User: The target is an RsmD family RNA methyltransferase from Candidatus Saccharibacteria bacterium, and the binder is a 63-residue minibinder.
Target sequence: MRVISGRLSGRQFSSPGSNHTHPMSEKIRGALFSILGDIEGLSVLDPFSGSGAISIEAASRGAINIVAIDKDKQAYKTIVKSLQSLGLLDLIDVIFGNAITWSNAHKDTQFDIVVLDPPYDKVLYTTLIKLTRHVASSGILVVSLPGDEDGFSLVGFDKITRKSYGDAQLAFYRKIS
Starting binder sequence, our first baseline: MLTEKEIKEKVKELKKEVKKNKGNPDKMFDKFDEFEEFIEKEAKYLSDEEYKKINKMVLKALQ
Every structure here, and every gain, loss or tie, is a computational estimate, not a measurement. If we make the substitution of histidine in place of Lys52, on the binder's third helix, do we lose affinity?

Reply: Yes, affinity is predicted to fall. In the baseline, Lys52 packs against the target's Asp121. His52 leaves that residue and only grazes target Glu149. Elsewhere, the binder's Asn55 loses a hydrogen bond to the backbone of target Tyr120, while the binder's Asp26 gains a salt bridge with target Arg133. A likely reason is that histidine carries positive charge less reliably than lysine, which matters beside acidic residues. The baseline stays.

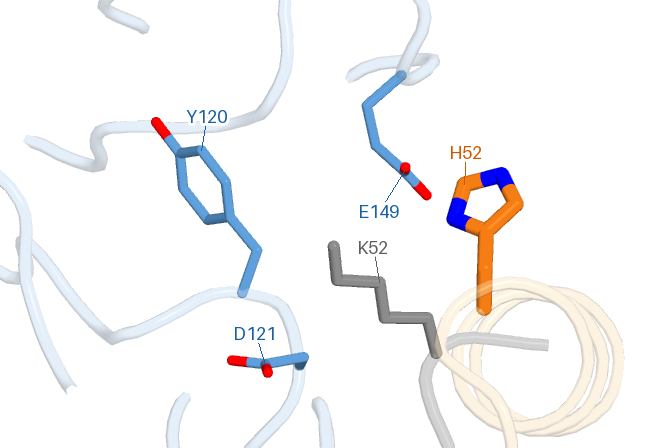
Histidine in place of the binder's Lys52, with target residues Tyr120, Asp121 and Glu149; the old side chain is gray, the new one orange and the target blue. These views use one predicted model apiece and draw its polar contacts as dashes; only those that persist from model to model count as bonds in the text.

User: Would leucine in place of Lys52, together with glutamine in place of Leu62 near the end of the same helix, be a gain or a loss for binding to the target?

Reply: A loss, and a large one by prediction. Before the change, Lys52 lies against target Asp121 and Leu62 against target Ile129. The altered complex has no reliable modelled placement, so its new contacts can't be read. One substitution removes a charge near an acid and the other puts a polar group beside a greasy residue; either could hurt, and the pair doesn't tell us which does. The baseline is unchanged.

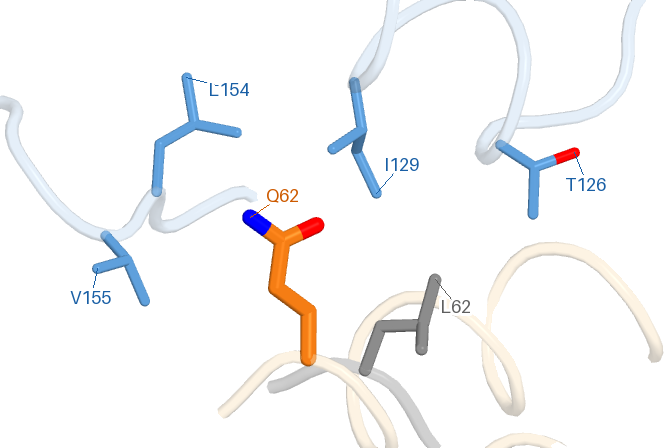
Glutamine in place of the binder's Leu62, with target residues Thr126, Ile129, Leu154 and Val155.

User: Next, arginine in place of Lys52, along with asparagine in place of Gln63 in the loop at the binder's end. Does that pair make the binder stick better to the target?

Reply: Yes, it is predicted to improve binding by a wide margin. Lys52 touched target Asp121; Arg52 instead forms a salt bridge with target Asp148 and packs on target Pro146. Gln63 packed on target Phe152 and bonded to the backbone of target Ser153; Asn63 keeps both and adds a bond to the backbone of Gly151. The binder's Glu36 also gains a salt bridge with target Lys130. The extra polar contacts plausibly help, but the two substitutions aren't separated. Both carry forward into a new baseline.

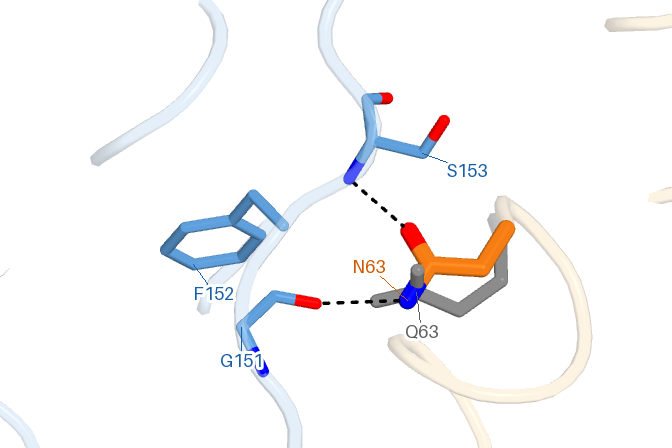
Asparagine in place of the binder's Gln63, with target residues Gly151, Phe152 and Ser153.

User: Is complex formation with the target favoured or disfavoured by serine in place of Asn55, midway along the third helix?

Reply: Strongly disfavoured, according to the prediction. Asn55 uses its side chain to bond to the backbone of target Tyr120, Val123 and Tyr125, and it packs on Leu124 and Tyr125. Ser55 keeps the packing but only the bond at Tyr125. Serine's smaller side chain probably can't serve all three sites. Asn55 stays in the baseline.

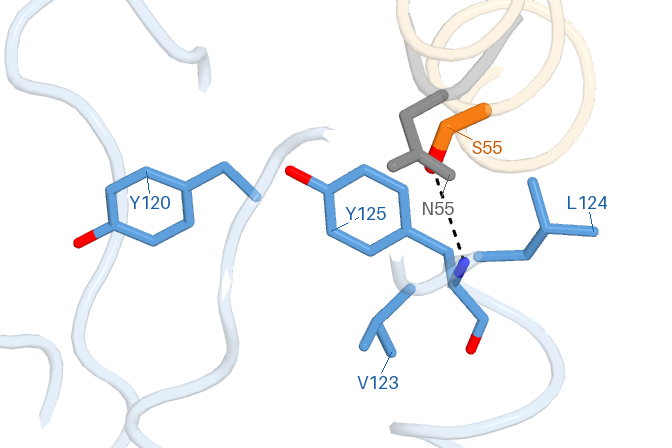
Serine in place of the binder's Asn55, with target residues Tyr120, Val123, Leu124 and Tyr125.

User: Does glutamate in place of Asp26, at the start of the second helix, cost us anything in binding to the target?

Reply: No clear cost; predicted binding holds about level. Asp26 has no steady contact with the target in this baseline, and Glu26 only brushes target Lys107. The charge is the same, which fits a neutral result. Two hydrogen bonds elsewhere, from the binder's Tyr51 and Asn55, drop out of the model without a visible penalty. The substitution isn't carried forward.

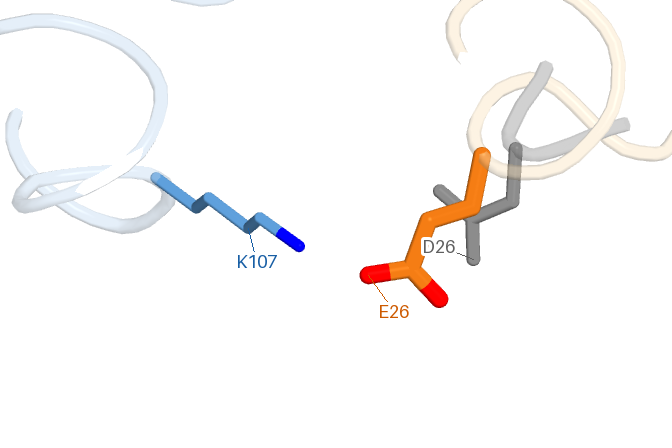
Glutamate in place of the binder's Asp26, with target residue Lys107.

User: If we put leucine in place of Phe32, in the middle of the second helix, do we lose affinity?

Reply: Yes, a great deal of it, by prediction. Phe32 packs on target Thr126, Ile129 and Lys130, and Leu32 still reaches all three, so the contact list at this position doesn't explain the drop. Losing the aromatic ring is a plausible cause. The binder's Tyr51 also loses its bond to the backbone of target Lys122 and its packing on Val123. Phe32 remains.

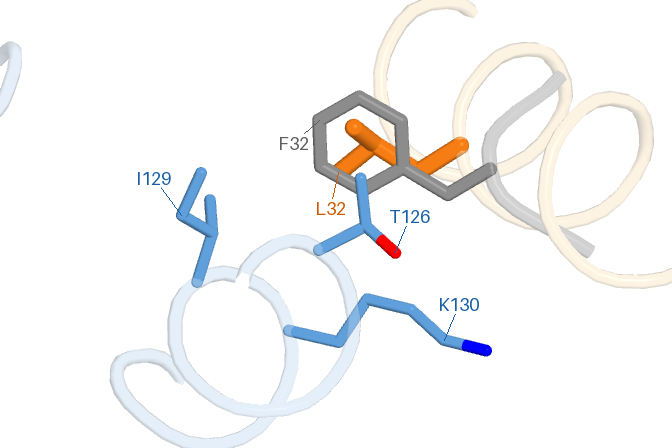
Leucine in place of the binder's Phe32, with target residues Thr126, Ile129 and Lys130.

User: Would that same leucine in place of Phe32, now joined by histidine in place of Phe35 one turn along, be a gain or a loss?

Reply: Again a large predicted loss. Phe35 packs on target Leu124 and Thr126, next to the patch covered by Phe32. With both rings replaced, the model gives no dependable pose. Leucine at 32 was already costly alone, so this round can't show how much the more polar histidine adds. The baseline holds.

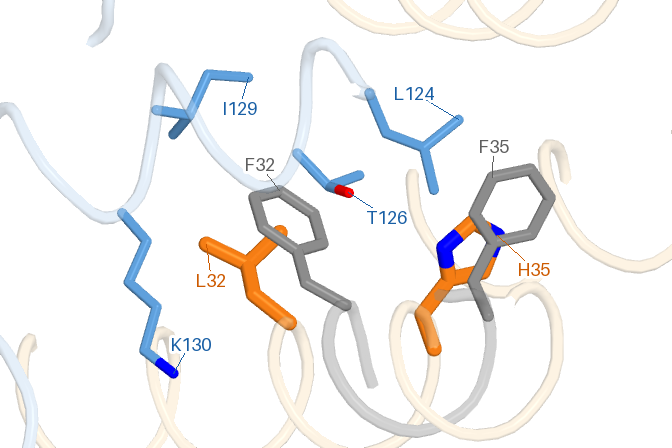
Leucine in place of the binder's Phe32 and histidine in place of its Phe35, with target residues Leu124, Thr126, Ile129 and Lys130.

User: What about tyrosine in place of Leu14 on the first helix, plus arginine in place of Leu59 on the third? Does the binder stick better?

Reply: No, binding is predicted to become much worse. Leu14 only skims target Thr126, whereas Leu59 packs on target Tyr125, Glu149, Asp150 and Phe152. No trustworthy arrangement is modelled afterwards. Arginine might have been drawn to the two acids, but it gives up a greasy side chain that sits against two aromatic residues, which may weigh more. Tyr14 could also contribute. Neither substitution is kept.

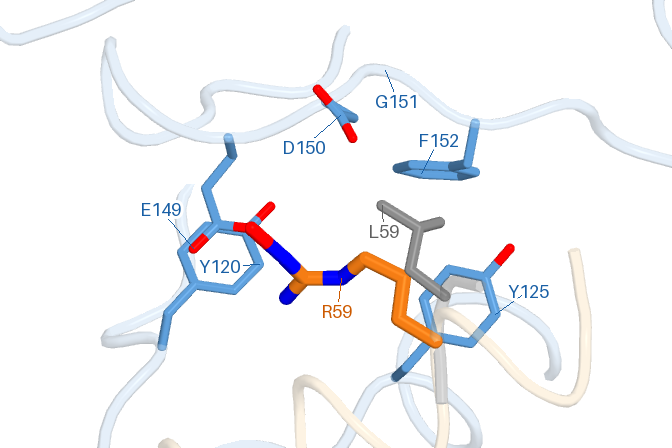
Arginine in place of the binder's Leu59, with target residues Tyr120, Tyr125, Glu149, Asp150, Gly151 and Phe152.

User: Is the complex favoured or disfavoured by tryptophan in place of Phe29, on the second helix, with glutamate in place of Tyr51, on the third?

Reply: Heavily disfavoured in the prediction. Phe29 packs on target Lys130 and Arg133. Tyr51 lies across target Asp121, Lys122, Val123 and Leu124 and bonds to the backbone of Lys122. The new pose is too uncertain to interpret. Glutamate removes an aromatic ring and places negative charge near Asp121, a plausible problem, though Trp29 may share the blame. The baseline stays.

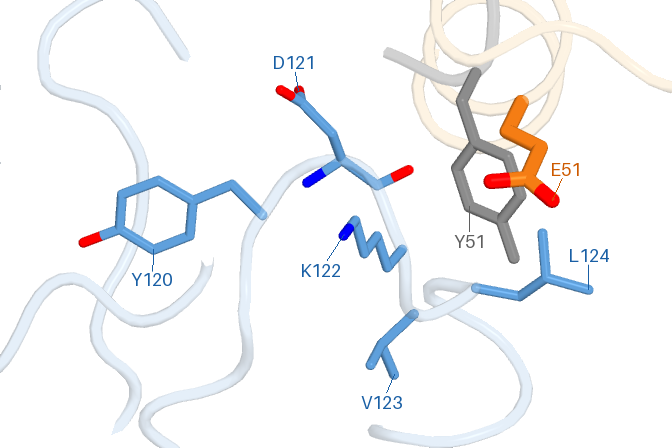
Glutamate in place of the binder's Tyr51, with target residues Tyr120, Asp121, Lys122, Val123 and Leu124.

User: Does tryptophan in place of Phe29 cost us anything when it is paired with serine in place of Arg52?

Reply: Yes, some binding is predicted to be lost. Trp29 packs on target Ile129 and Lys130 but no longer on Arg133. Ser52 has no steady target contact, so the salt bridge with Asp148 and the packing on Pro146 both vanish. Losing arginine's charge is a reasonable explanation, but the tryptophan isn't tested separately. Phe29 and Arg52 remain.

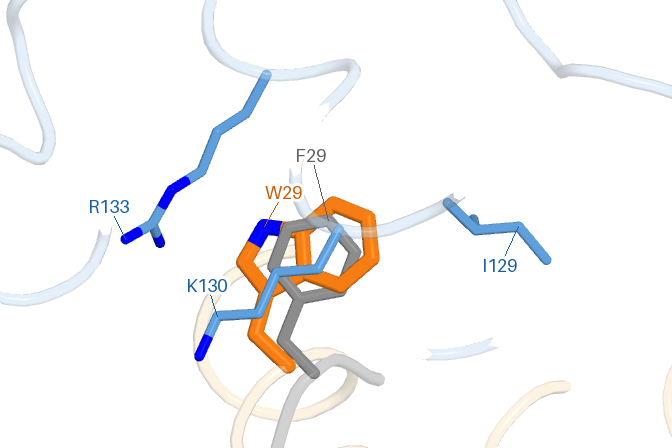
Tryptophan in place of the binder's Phe29, with target residues Ile129, Lys130 and Arg133.

User: If we make two substitutions, valine in place of Phe32 and phenylalanine in place of Tyr51, do we lose affinity?

Reply: Yes, the predicted fall is large. Phe32 covers target Thr126, Ile129 and Lys130, while Tyr51 packs along Asp121 to Leu124 and bonds to the backbone of Lys122. The model offers no confident view of the altered interface. Valine is small and has no ring, and Phe51 lacks the hydroxyl of tyrosine; which matters more is unresolved. The baseline is unchanged.

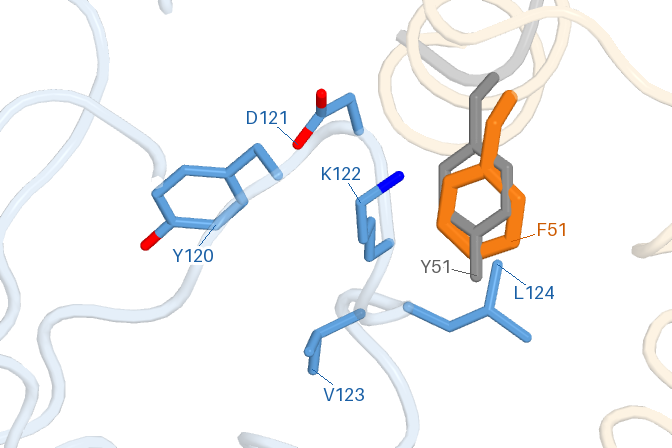
Phenylalanine in place of the binder's Tyr51, with target residues Tyr120, Asp121, Lys122, Val123 and Leu124.

User: Would asparagine in place of Glu36, on the second helix, be a gain or a loss for binding?

Reply: A gain, by prediction. Glu36 packs on target Leu124, Thr126 and Thr127, bonds to both threonines and forms a salt bridge with Lys130. Asn36 keeps the threonine side-chain bonds and the Leu124 packing but gives up the salt bridge. Elsewhere, binder Asp26 pairs with target Arg133 and binder Arg52 with target Asp121, while three other polar contacts disappear. The contacts don't clearly account for the gain; perhaps an uncharged polar group suits the threonines better. Asn36 joins the baseline.

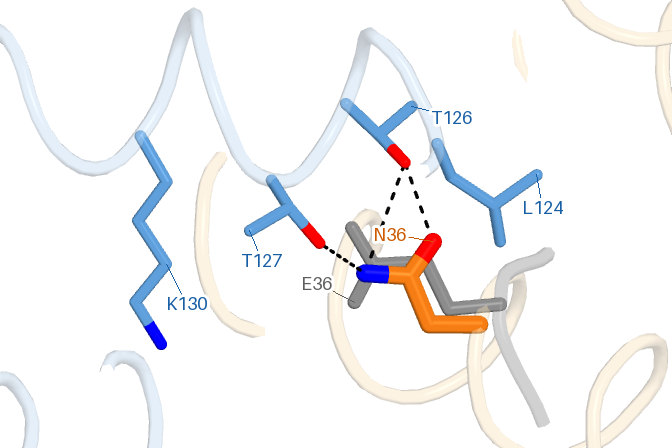
Asparagine in place of the binder's Glu36, with target residues Leu124, Thr126, Thr127 and Lys130.

User: Does glutamine in place of Glu6, on the first helix, make the binder stick better?

Reply: No, predicted binding stays roughly where it was. Neither Glu6 nor Gln6 has a steady contact with the target, so removing this charge has little to act on at the interface. Glu6 is retained.

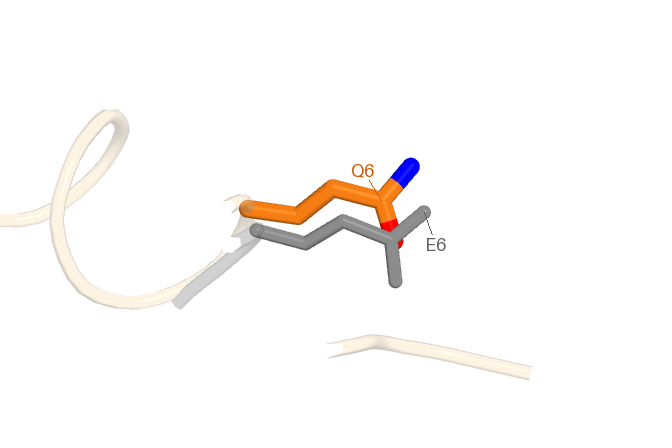
Glutamine in place of the binder's Glu6, with no target residue close enough to be drawn.

User: Is complex formation favoured or disfavoured by arginine in place of Phe29?

Reply: Disfavoured, and strongly so in the prediction. Phe29 packs on target Lys130 and Arg133. Arg29 touches the same two residues, but now sets positive charge near the positive Arg133, so repulsion is the likely fault. Salt bridges from the binder's Asp26 to Arg133 and from its Lys56 to Glu149 are lost as well. Phe29 stays.

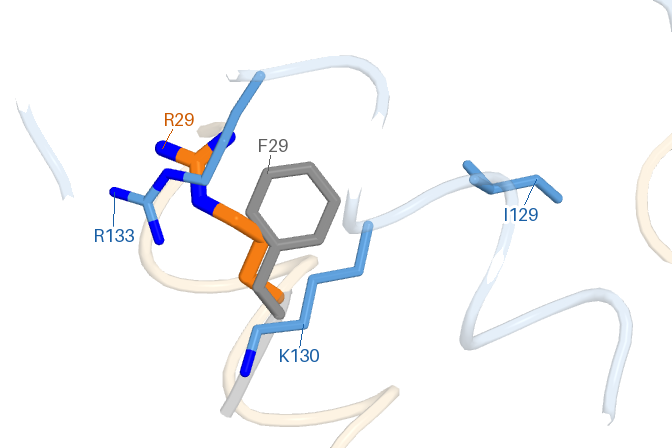
Arginine in place of the binder's Phe29, with target residues Ile129, Lys130 and Arg133.

User: Does threonine in place of Tyr51, combined with valine in place of Asn55, cost us any binding?

Reply: Yes, a large loss is predicted. Tyr51 packs on target Asp121, Lys122 and Leu124, and Asn55 bonds to the backbone of Val123 and Tyr125. The new complex can't be placed with confidence. Valine's side chain cannot form hydrogen bonds, which fits the earlier loss with serine at 55, but Thr51 also removes a ring, so the shares are unknown. The baseline holds.

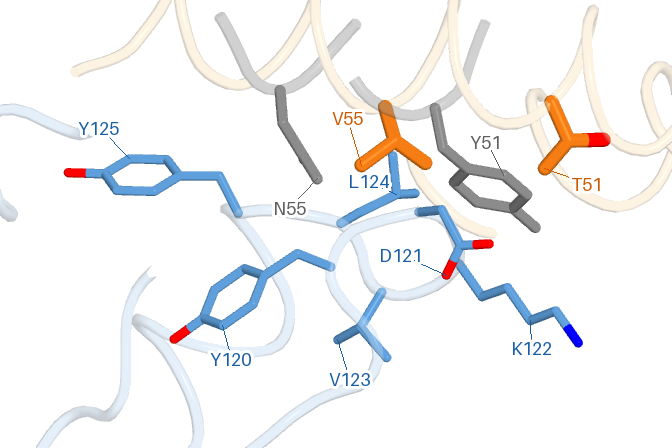
Valine in place of the binder's Asn55 and threonine in place of its Tyr51, with target residues Tyr120, Asp121, Lys122, Val123, Leu124 and Tyr125.

User: If we use tyrosine in place of Phe32 and isoleucine in place of Val58, on the third helix, do we lose affinity?

Reply: No, we are predicted to gain it. Tyr32 packs on target Thr126 and Ile129, just as Phe32 does, and keeps an aromatic ring there. Residue 58 stays at the margin, lightly touching Leu124 and Thr126 instead of Tyr125 and Thr126. Nearby, binder Asp33 now packs on Lys130, Asn36 on Thr126 and Tyr51 on Tyr120. That broader packing may help, but the two substitutions aren't separated. Both enter the new baseline.

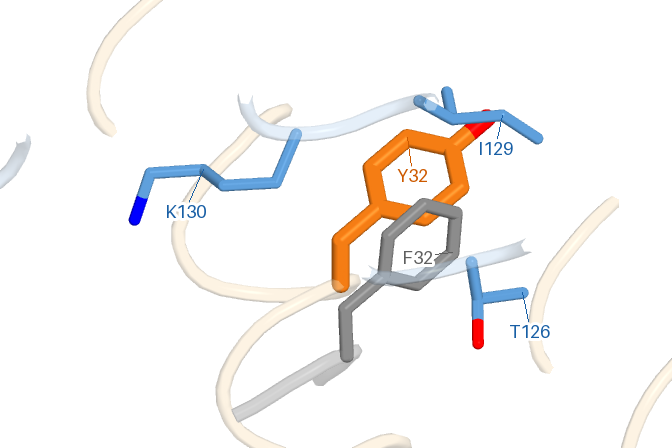
Tyrosine in place of the binder's Phe32, with target residues Thr126, Ile129 and Lys130.

User: Would leucine in place of Tyr32, with glycine in place of Ala43 near the end of the second helix, be a gain or a loss?

Reply: A loss, by prediction. Leu32 packs on target Thr126 and Ile129 and even adds Lys130, so local contacts again fail to explain the result. The missing ring is the likelier cause, in line with the earlier leucine rounds. Residue 43 has no steady target contact before or after, though glycine could still matter through the helix. Tyr32 and Ala43 stay.

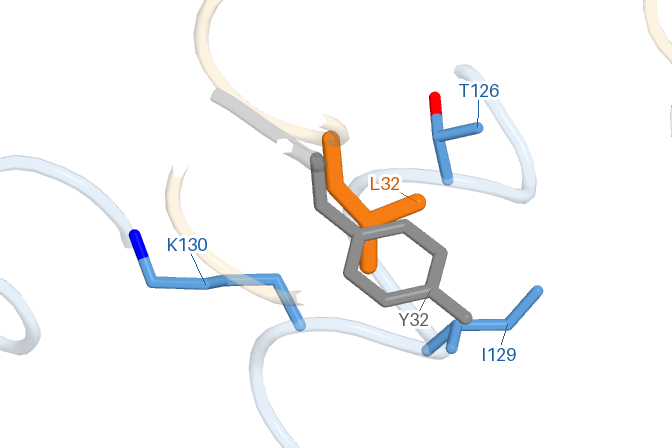
Leucine in place of the binder's Tyr32, with target residues Thr126, Ile129 and Lys130.

User: And isoleucine in place of Glu40, on the second helix, with glutamine in place of Asp48, on the third: does the binder stick better?

Reply: No, binding is predicted to be far worse. Asp48 forms a salt bridge with target Lys122 despite sitting close to the like-charged Asp121. Gln48 still packs on Asp121 but loses the salt bridge, a plausible source of harm. Ile40 touches target Leu124 more lightly than Glu40 does, and the binder's Tyr51 and Asn55 each lose a backbone bond. The pair leaves the blame shared, and the baseline stands.

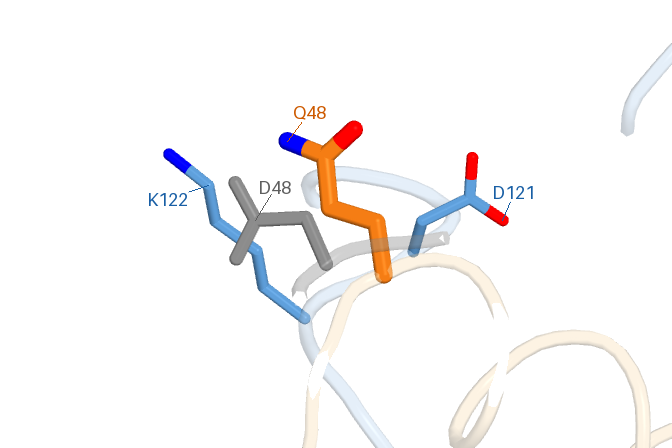
Glutamine in place of the binder's Asp48, with target residues Asp121 and Lys122.

User: Which design is the overall best, then?

Reply: The baseline set by Tyr32 and Ile58, which also carries Asn36, Arg52 and Asn63. It is predicted to bind far better than the starting design.
Final binder sequence: MLTEKEIKEKVKELKKEVKKNKGNPDKMFDKYDEFNEFIEKEAKYLSDEEYRKINKMILKALN

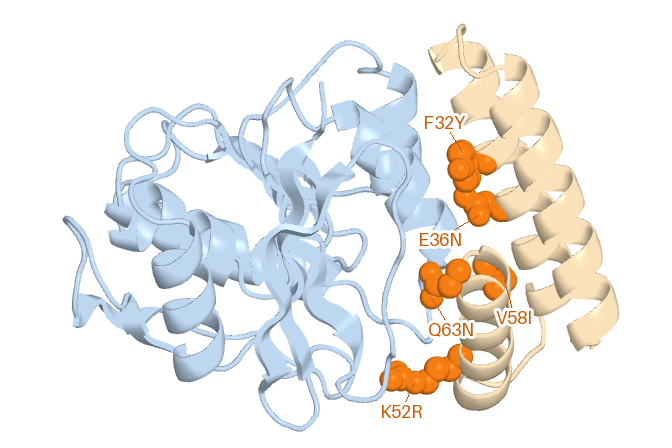
The whole final complex, with the target pale blue, the binder pale orange and the side chains that differ from the start shown as orange spheres.

User: What does this target want from a binder?

Reply: The predictions favor two binder helices working together. On the second, position 32 needs an aromatic side chain over target Thr126 and Ile129: leucine fails even when it makes similar contacts. Position 29 favors phenylalanine beside Lys130 and Arg133; arginine should be avoided, while tryptophan was tried only in losing pairs. Position 36 favors asparagine by the threonines.

On the third helix, keep Asn55, whose side chain bonds to the target's backbone; serine alone is costly there. Tyr51 looks important for both packing and hydrogen bonding, though every replacement came with a second substitution. Position 52 favors a firm positive charge near the target's acids, with arginine the best seen, although its exact partner shifts between models. Asp48, opposite Lys122, and greasy leucines at 59 and 62 also seem worth keeping, with the same caution about paired tests. In the end loop, Asn63 suits the backbone of Gly151 and Ser153, but its gain arrived together with Arg52.

Avoid trading rings for small or charged groups at the core, and don't judge by contact counts alone. Positions 6 and 26 tolerate the mild substitutions tried, so they offer little to gain from those.